# Designing an antibody against 5-carboxymethyl-2-hydroxymuconate isomerase

An arginine on a surface loop, with a glutamate on a loop nearby, marks this site on the target, 5-carboxymethyl-2-hydroxymuconate isomerase from Alphaproteobacteria. The binder is an antibody Fv with a heavy and a light chain. Every structure and binding effect described here is a computational prediction, not a measurement.

Target sequence: MPNVKLYIDDSRYAEARPRISALLPGLRDMLCARLEVDRAACQLAVLPVLALPDQPGINAELHVLPRASRSRDRLEAVAAELRTLLAQDSGLTVAVRIVTLDAATYVALK

Starting antibody: VH: QVQLVQSGAEVKKPGASVKVSCKAFGYNFTKYHIHWVRQAPGQGLEWVGWIRPSSGSTNYAQKFQGRVTMTRDTSISTAYMELSRLRSDDTAVYYCARDLEEQDALAIWGQGTMVTVSS VL: DIQMTQSPSSVSASVGDRVTIACRASESINSALNWYQQRPGKAPQLLIYAASRLASGVPSRFSGSGSGTDFTLTINSLQPEDFATYYCQQYKSLPLTFGGGTKLEIK

Backbone model:
Amino acid sequence: MPNVKLYIDDSRYAEARPRISALLPGLRDMLCARLEVDRAACQLAVLPVLALPDQPGINAELHVLPRASRSRDRLEAVAAELRTLLAQDSGLTVAVRIVTLDAATYVALK
Amino acid sequence: QVQLVQSGAEVKKPGASVKVSCKAFGYNFTKYHIHWVRQAPGQGLEWVGWIRPSSGSTNYAQKFQGRVTMTRDTSISTAYMELSRLRSDDTAVYYCARDLEEQDALAIWGQGTMVTVSS
Amino acid sequence: DIQMTQSPSSVSASVGDRVTIACRASESINSALNWYQQRPGKAPQLLIYAASRLASGVPSRFSGSGSGTDFTLTINSLQPEDFATYYCQQYKSLPLTFGGGTKLEIK
Repeated sequence: MPNVKLYIDDSRYAEARPRISALLPGLRDMLCARLEVDRAACQLAVLPVLALPDQPGINAELHVLPRASRSRDRLEAVAAELRTLLAQDSGLTVAVRIVTLDAATYVALK
Repeated sequence: QVQLVQSGAEVKKPGASVKVSCKAFGYNFTKYHIHWVRQAPGQGLEWVGWIRPSSGSTNYAQKFQGRVTMTRDTSISTAYMELSRLRSDDTAVYYCARDLEEQDALAIWGQGTMVTVSS
Repeated sequence: DIQMTQSPSSVSASVGDRVTIACRASESINSALNWYQQRPGKAPQLLIYAASRLASGVPSRFSGSGSGTDFTLTINSLQPEDFATYYCQQYKSLPLTFGGGTKLEIK
């Protein structure tokens, strides 16, 4: 964890894909450093979606488990850095949402 | 088996420094954080800080900020904690402990290193 | 800092008893709570994490419950090896903090 999904407006996907694909390794490294996890725990996927034209071109969604170092301030900083990197690379408007899961009820099988 | 083996007991005078080692066996050393926790004689547990072995990044409890330095050598799977400007109230057993992946739960503990600070 | 208060500080019990130990946080920590056992002269050992999840190799007679500020460790059918000191620890925020401990003694 984190589990990261980058929803990109389908109408802009073909144009943005080469740059976003090239950016993914660097995004994973940044997220691993900021969230203090190994690369294997950081899952990124890019998903083209049907979106309205007045919405952000990229909607990034992160699910994370709670840790003491993952304060609100820390997660806000991660969200800001992720938004900046994605916007600079793609030229699209970017929204970022981070959700902290409940460790007591969370289940994952790998 | 997975284990953490710490260096031996130390006796120091006030003002000195101590460096405790913690060698990891039986798992991928860089996958988990190493925490340091101390226990004064007859007292409870106090968190000192952690190090992430893959990056070397650290977090220290405010109480120790400026006096503690945590490092590691990934080539020999060993973490270190150095505490400087020792005082008599630093007398304690110092434990290293490995957490669970992505959780601050201390699953594997070293045997502890007694550090005695006396004049 | 989040303060963790354990009660009682000590308890006497017999083999076979059911024992409960309480831990209270000074503010809500959701379910970010661990329990440890420390036998005399030994390092602590993890029993419970995330308030209720049993650590690997821990007997099922141990269980944890609670969320928010009030948490309980329960030992069903106390065994001779369970006479130890028990600590709770929060991980909601830094610094990580432990309760003062509860010493479980044989009656």

Residues are numbered sequentially along each chain, not by an antibody scheme. Antibody residues are labelled heavy or light. Each design is made from, and compared with, the parent sequence, meaning the best design so far.

Design 1. Problem: What happens on mutating heavy tryptophan 50 to tyrosine in CDR-H2? Solution: Predicted binding is improved, and this becomes the parent sequence. The tryptophan rests against target Glu36 and Ser69. Tyrosine gives up the serine but still packs against the glutamate and adds a hydrogen bond to it, so a ring bearing a hydroxyl may suit this acidic neighbour better. Elsewhere, heavy Glu101 gains a salt bridge to target Lys110.

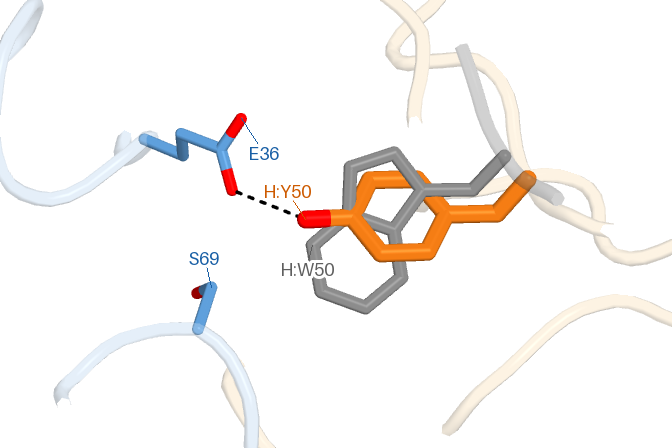
Heavy tryptophan 50 (gray) to tyrosine (orange), with target Glu36 and Ser69 in blue. Dashes in these pictures mark polar contacts in a single prediction; the text goes by what most predictions agree on, which may be fewer bonds.

Design 2. Problem: What follows from mutating heavy glutamate 101 to glycine in CDR-H3 and light lysine 92 to alanine in CDR-L3? Solution: The pair is predicted to be harmless, but brings no gain and is not kept. Glycine loses the salt bridge to target Lys110, and its backbone bonds to target Arg67 in place of that of heavy Gln103. Light position 92 stays marginal. A new salt bridge from heavy Lys31 to target Asp38 may offset the loss.

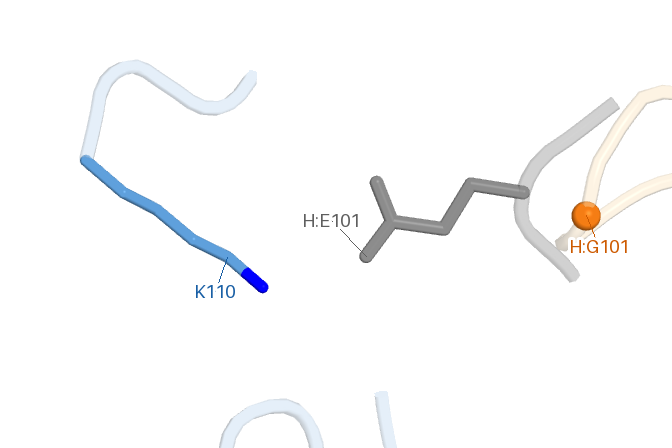
Heavy glutamate 101 to glycine, with target Lys110.

Design 3. Problem: How does the antibody respond to mutating heavy aspartate 99 to tyrosine in CDR-H3? Solution: The mutation is predicted to weaken binding and is dropped. Aspartate forms a salt bridge with target Arg67, whereas tyrosine finds no stable partner. The antibody shifts, parting heavy Glu101 from target Lys110 and heavy Glu102 from target Met1, although heavy Lys31 now pairs with target Asp38. The ring may be too bulky here.

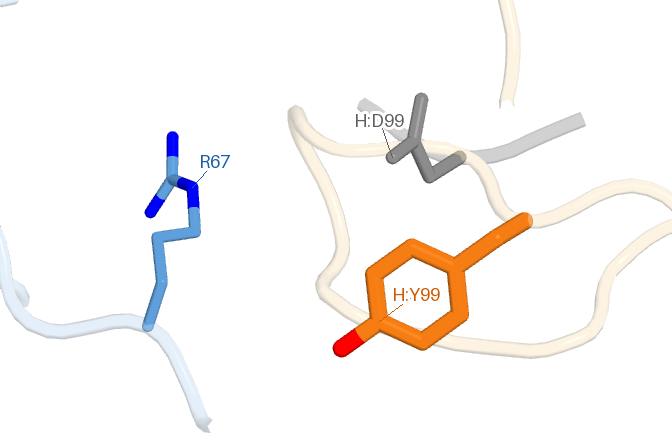
Heavy aspartate 99 to tyrosine, with target Arg67.

Design 4. Problem: What about heavy glutamate 102 to leucine in CDR-H3, with light tyrosine 91 to leucine in CDR-L3? Solution: Predicted binding is reduced, so the parent sequence stands. The glutamate bonds to the backbone of target Met1 and pairs with target Arg70; its replacement only packs against target Leu65. The backbone hydrogen bond to target Ala68 passes from light position 91 to light Leu94, and contacts with target Lys110 and Ala103 disappear. Either mutation could be responsible.

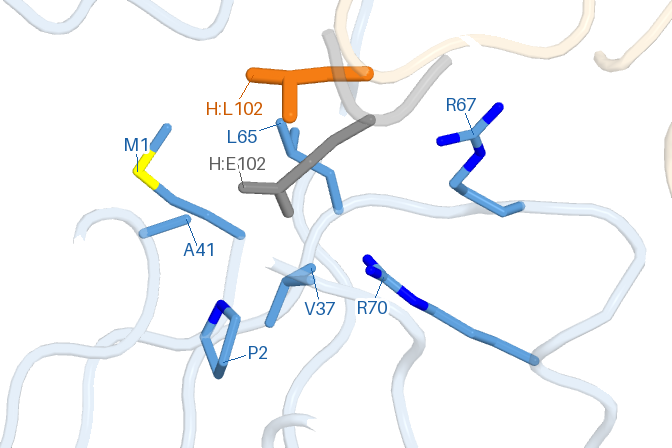
Heavy glutamate 102 to leucine, with target residues including Met1, Val37, Leu65 and Arg70.

Design 5. Problem: What is the effect of heavy aspartate 104 to leucine in CDR-H3? Solution: It is predicted to be very harmful and is discarded. The aspartate lies against target Arg67, forms a salt bridge with it and hydrogen bonds to the backbone of target Ala68. With leucine, the complex cannot be modelled reliably. Leucine has a similar branched shape, which suggests that the carboxylate is what matters.

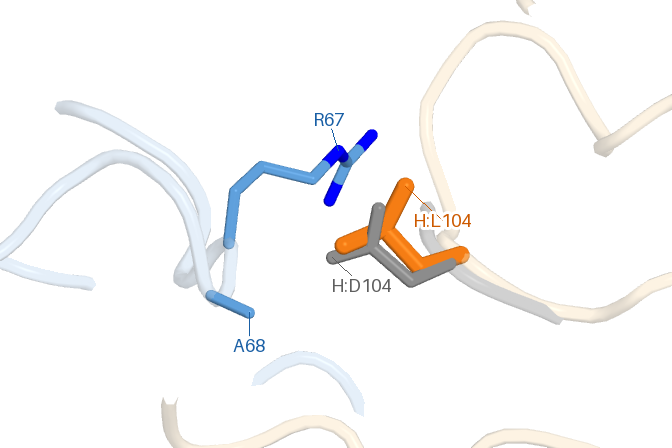
Heavy aspartate 104 to leucine, with target Arg67 and Ala68.

Design 6. Problem: How does heavy aspartate 99 to asparagine fare alongside light tyrosine 91 to tryptophan? Solution: Together they are predicted to strengthen binding, and both enter the parent sequence. Asparagine gives up the salt bridge and only grazes target Arg67, which also loses its bond to the heavy Gln103 backbone. Tryptophan lays its broad ring against target Pro66 and Ala103, while light Leu94 takes over the backbone bond to target Ala68 and heavy Glu102 reaches target Leu65. The added packing may help, but neither mutation can be credited alone. A charge at heavy position 99 appears dispensable.

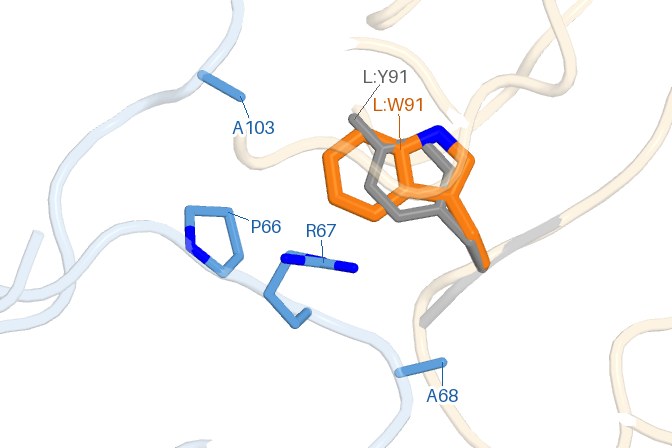
Light tyrosine 91 to tryptophan, with target Pro66, Arg67, Ala68 and Ala103.

Design 7. Problem: What comes of heavy tyrosine 50 to phenylalanine plus heavy aspartate 104 to isoleucine? Solution: Predicted binding is greatly reduced, and neither is kept. No trustworthy binding arrangement emerges. Phenylalanine lacks the hydroxyl for bonding to target Glu36, and isoleucine lacks the charge for target Arg67. Design 5 suggests that losing the aspartate could be enough.

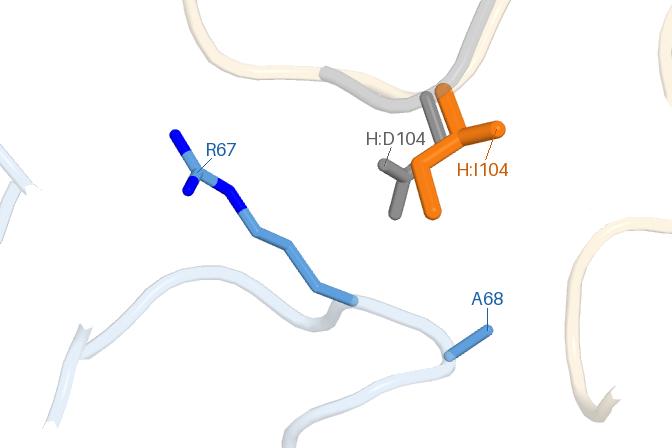
Heavy aspartate 104 to isoleucine, with target Arg67 and Ala68.

Design 8. Problem: What if heavy glutamine 103 to serine, in CDR-H3, accompanies light tryptophan 91 to tyrosine? Solution: Predicted binding is essentially unchanged, and the parent sequence stays. Heavy position 103 hardly meets the target either way. Tyrosine loses the packing against target Pro66 and Ala103 but reclaims the backbone bond to target Ala68 from light Leu94. This cautions against crediting tryptophan alone for design 6.

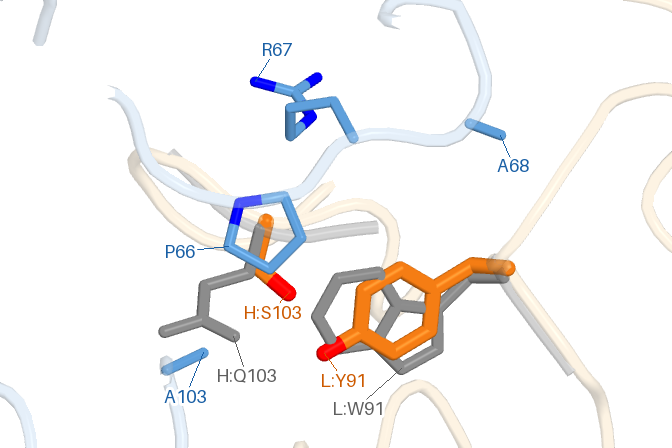
Light tryptophan 91 to tyrosine and heavy glutamine 103 to serine, with target Pro66, Arg67, Ala68 and Ala103.

Design 9. Problem: What results from heavy aspartate 104 to isoleucine with light leucine 94 to methionine in CDR-L3? Solution: The pair is predicted to weaken binding severely and is rejected. In the parent sequence, the leucine sits against target Ala68 and Ser69, beside the target Arg67 that the aspartate holds. The new complex is too uncertain to read contacts from. The missing aspartate is again the likely cause, leaving the effect of methionine unknown.

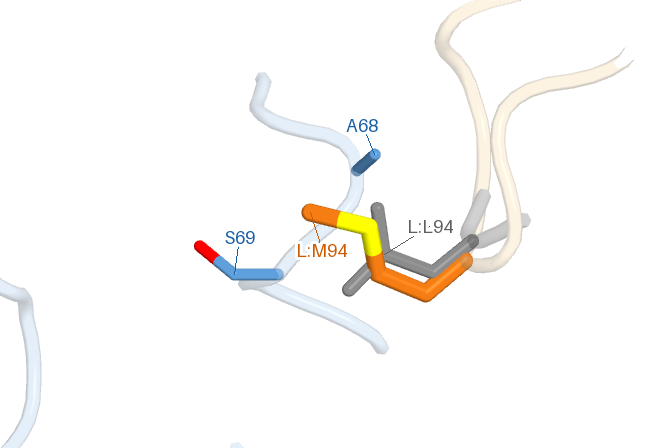
Light leucine 94 to methionine, with target Ala68 and Ser69.

Design 10. Problem: What does heavy histidine 33 to lysine do in CDR-H1? Solution: Predicted binding is sharply reduced, so histidine stays. Lysine keeps the packing against target Glu36 and adds a salt bridge to it, and light Trp91 gains contact with target Arg67. However, the lysine also brings a positive charge close to that arginine. Repulsion, or the loss of the histidine ring, plausibly outweighs the new attraction.

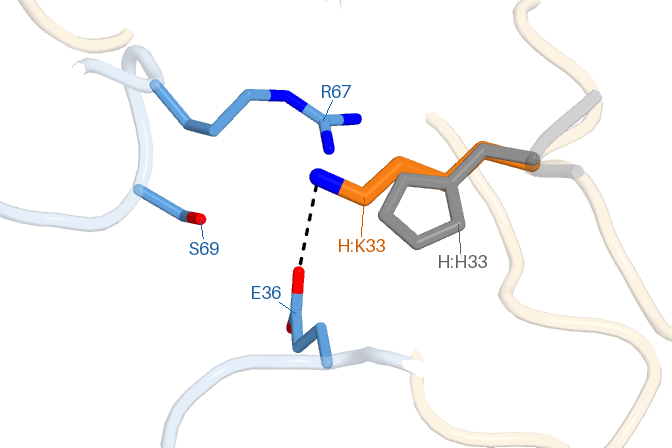
Heavy histidine 33 to lysine, with target Glu36, Arg67 and Ser69.

Design 11. Problem: How does light lysine 92 to arginine turn out? Solution: It is predicted to be harmless, without benefit, and is not adopted. Both residues are positively charged and merely brush the target near Ala68, which probably explains the tolerance. Light Leu94 loses its backbone bond to that alanine at no evident cost.

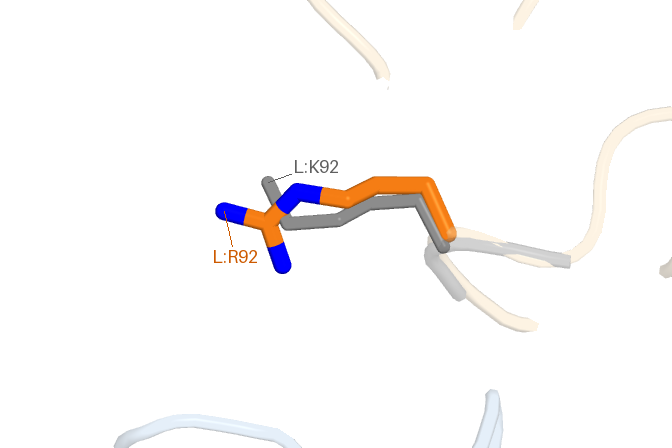
Light lysine 92 to arginine, with no target residue near enough to draw.

Design 12. Problem: What happens with light arginine 53 to leucine in CDR-L2? Solution: Predicted binding is about the same, and arginine remains. Leucine preserves the packing against target Ala104 but loses the hydrogen bonds to the backbone of target Ala103 and Tyr106. The backbone bond from light Leu94 to target Ala68 also goes. These bonds seem to add little, perhaps because water can replace them.

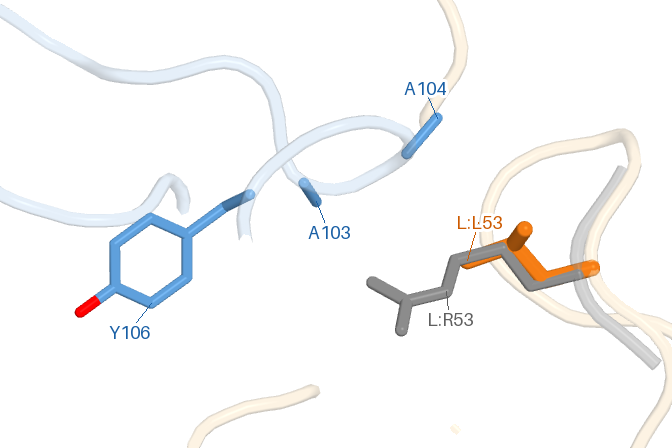
Light arginine 53 to leucine, with target Ala103, Ala104 and Tyr106.

Design 13. Problem: What is the result of heavy serine 57 to tyrosine in CDR-H2, with light tryptophan 91 to lysine? Solution: The combination is predicted to be very harmful and is set aside. Where serine scarcely reaches the target, tyrosine packs against target Glu36 and bonds to target Arg74, and heavy Arg52 gains contacts too. Lysine, though, abandons target Pro66 and Ala103, and light Ala50 and Arg53 lose contacts around target Ala103 and Ala104. Trading a ring for a positive charge near target Arg67 is a plausible cause, but the mutations are not tested separately.

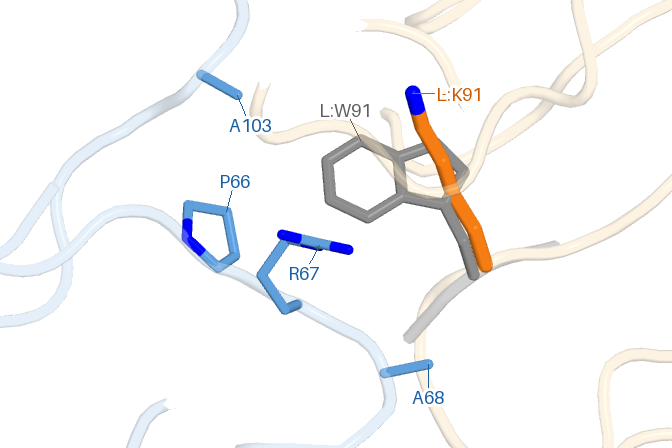
Light tryptophan 91 to lysine, with target Pro66, Arg67, Ala68 and Ala103.

Design 14. Problem: What about light serine 31 to threonine in CDR-L1, with light arginine 53 to proline? Solution: The pair leaves predicted binding largely unchanged and is not carried forward. Light position 31 stays at the fringe, skimming target Asp102 instead of target Ala104. Proline loses the arginine's hydrogen bonds yet still rests on target Ala104, much as leucine does.

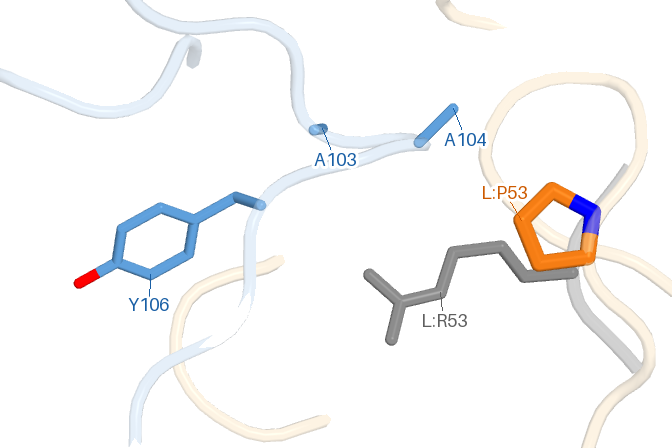
Light arginine 53 to proline, with target Ala103, Ala104 and Tyr106.

Design 15. Problem: How does light arginine 53 to lysine compare? Solution: This mutation is predicted to be harmless, and the parent sequence is retained. Lysine keeps the bond to the backbone of target Ala103 and the packing against target Ala104, but not the bond to target Tyr106. Light Ala50 slips off target Ala104. With such different side chains tolerated, light position 53 appears undemanding.

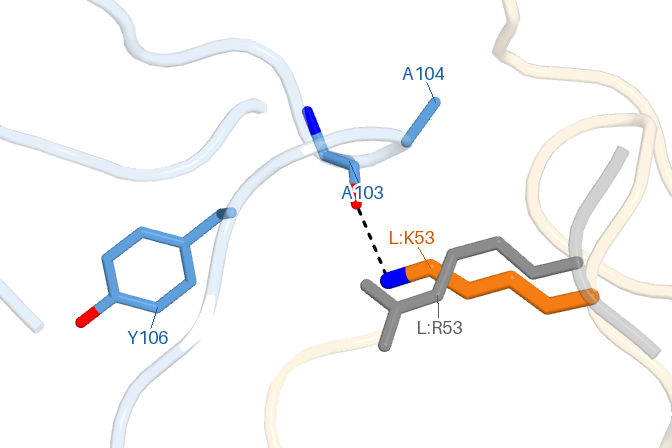
Light arginine 53 to lysine, with target Ala103, Ala104 and Tyr106.

Design 16. Problem: What follows from heavy arginine 52 to serine in CDR-H2? Solution: It is predicted to be helpful and joins the parent sequence. Serine still touches target Glu36 but lacks the arginine's bond to the backbone of target Val37. Heavy Ser57 now hydrogen bonds to target Glu36, and heavy Ser54 packs against target Asp38, so the smaller residue may let the loop settle closer. Meanwhile, heavy His33 and light Ala50 lose some packing, and light Arg53 moves its bond from the backbone of target Ala103 to that of target Ala104.

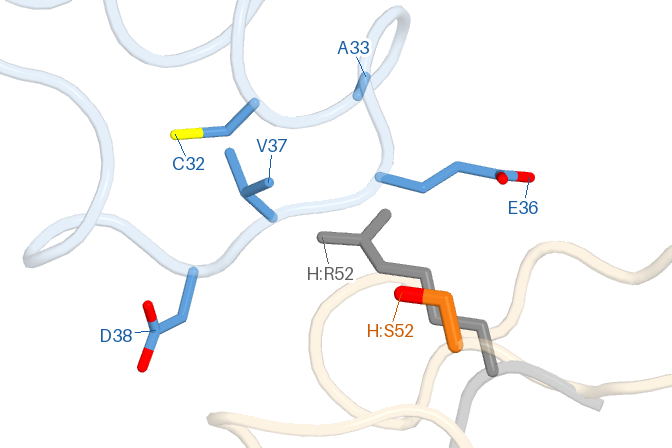
Heavy arginine 52 to serine, with target residues including Glu36, Val37 and Asp38.

Design 17. Problem: What does heavy glutamate 102 to valine do? Solution: Predicted binding is greatly reduced, and glutamate is kept. In this parent sequence, the glutamate bonds to the backbone of target Met1, packs against target Met1 and Leu65, and pairs with target Lys110. Valine retains only the contact with the leucine. Heavy Asp104 also loses its salt bridge to target Arg67, although the heavy Glu101 backbone gains a bond there. The glutamate may thus both grip the target and position CDR-H3.

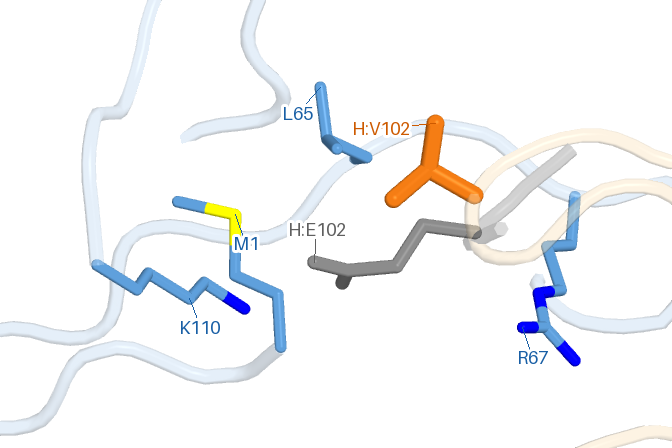
Heavy glutamate 102 to valine, with target Met1, Leu65, Arg67 and Lys110.

Design 18. Problem: What happens on mutating heavy histidine 33 to glycine? Solution: The mutation is predicted to weaken binding greatly and is not kept. Histidine here hydrogen bonds to target Arg67 and to the backbone of target Glu36, while glycine makes no lasting contact. Heavy Ser52 and Asn59 also let go of target Glu36, and heavy Ser54 of target Asp38. Extra packing by light Ala50 and Trp91 does not compensate. The histidine probably bridges the target loops and supports its neighbours.

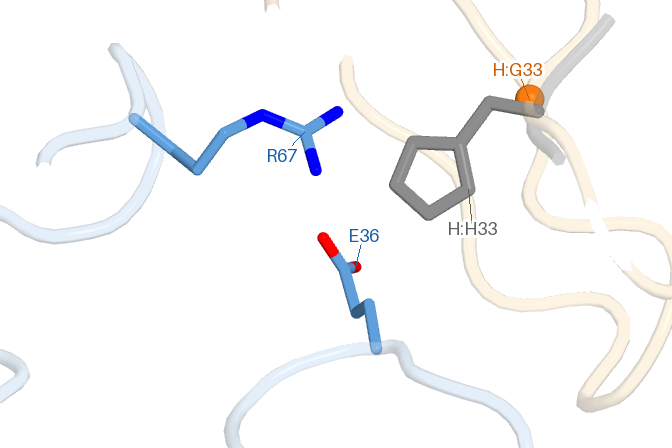
Heavy histidine 33 to glycine, with target Glu36 and Arg67.

The best overall is design 16, whose predicted binding is greatly improved over the start and whose interface is modelled with confidence. It carries heavy tryptophan 50 to tyrosine, heavy arginine 52 to serine, heavy aspartate 99 to asparagine and light tyrosine 91 to tryptophan.

Final antibody: VH: QVQLVQSGAEVKKPGASVKVSCKAFGYNFTKYHIHWVRQAPGQGLEWVGYISPSSGSTNYAQKFQGRVTMTRDTSISTAYMELSRLRSDDTAVYYCARNLEEQDALAIWGQGTMVTVSS VL: DIQMTQSPSSVSASVGDRVTIACRASESINSALNWYQQRPGKAPQLLIYAASRLASGVPSRFSGSGSGTDFTLTINSLQPEDFATYYCQQWKSLPLTFGGGTKLEIK

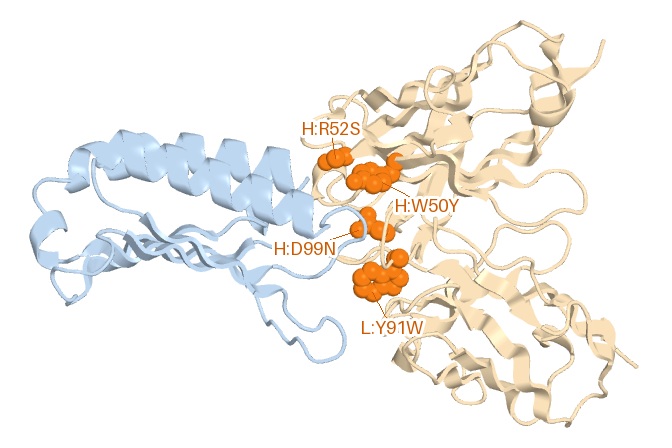
The whole final complex, with the target pale blue, the antibody pale orange and the side chains that differ from the start as orange spheres.

For this target, the predictions favor an acidic CDR-H3, with heavy Asp104 holding target Arg67 and Ala68, and heavy Glu102 reaching target Met1 and Lys110. They favor heavy His33 between target Arg67 and Glu36, and neutral hydrogen bonding partners around that glutamate: heavy Tyr50, Ser57 and Asn59, with a small serine at heavy position 52. Asparagine suits heavy position 99, and an aromatic ring suits light position 91, while light positions 53 and 92 accept varied side chains. The predictions argue against hydrophobic replacements at heavy positions 102 and 104, a bulky ring at heavy position 99, removing heavy His33, and, more tentatively, adding positive charge beside target Arg67.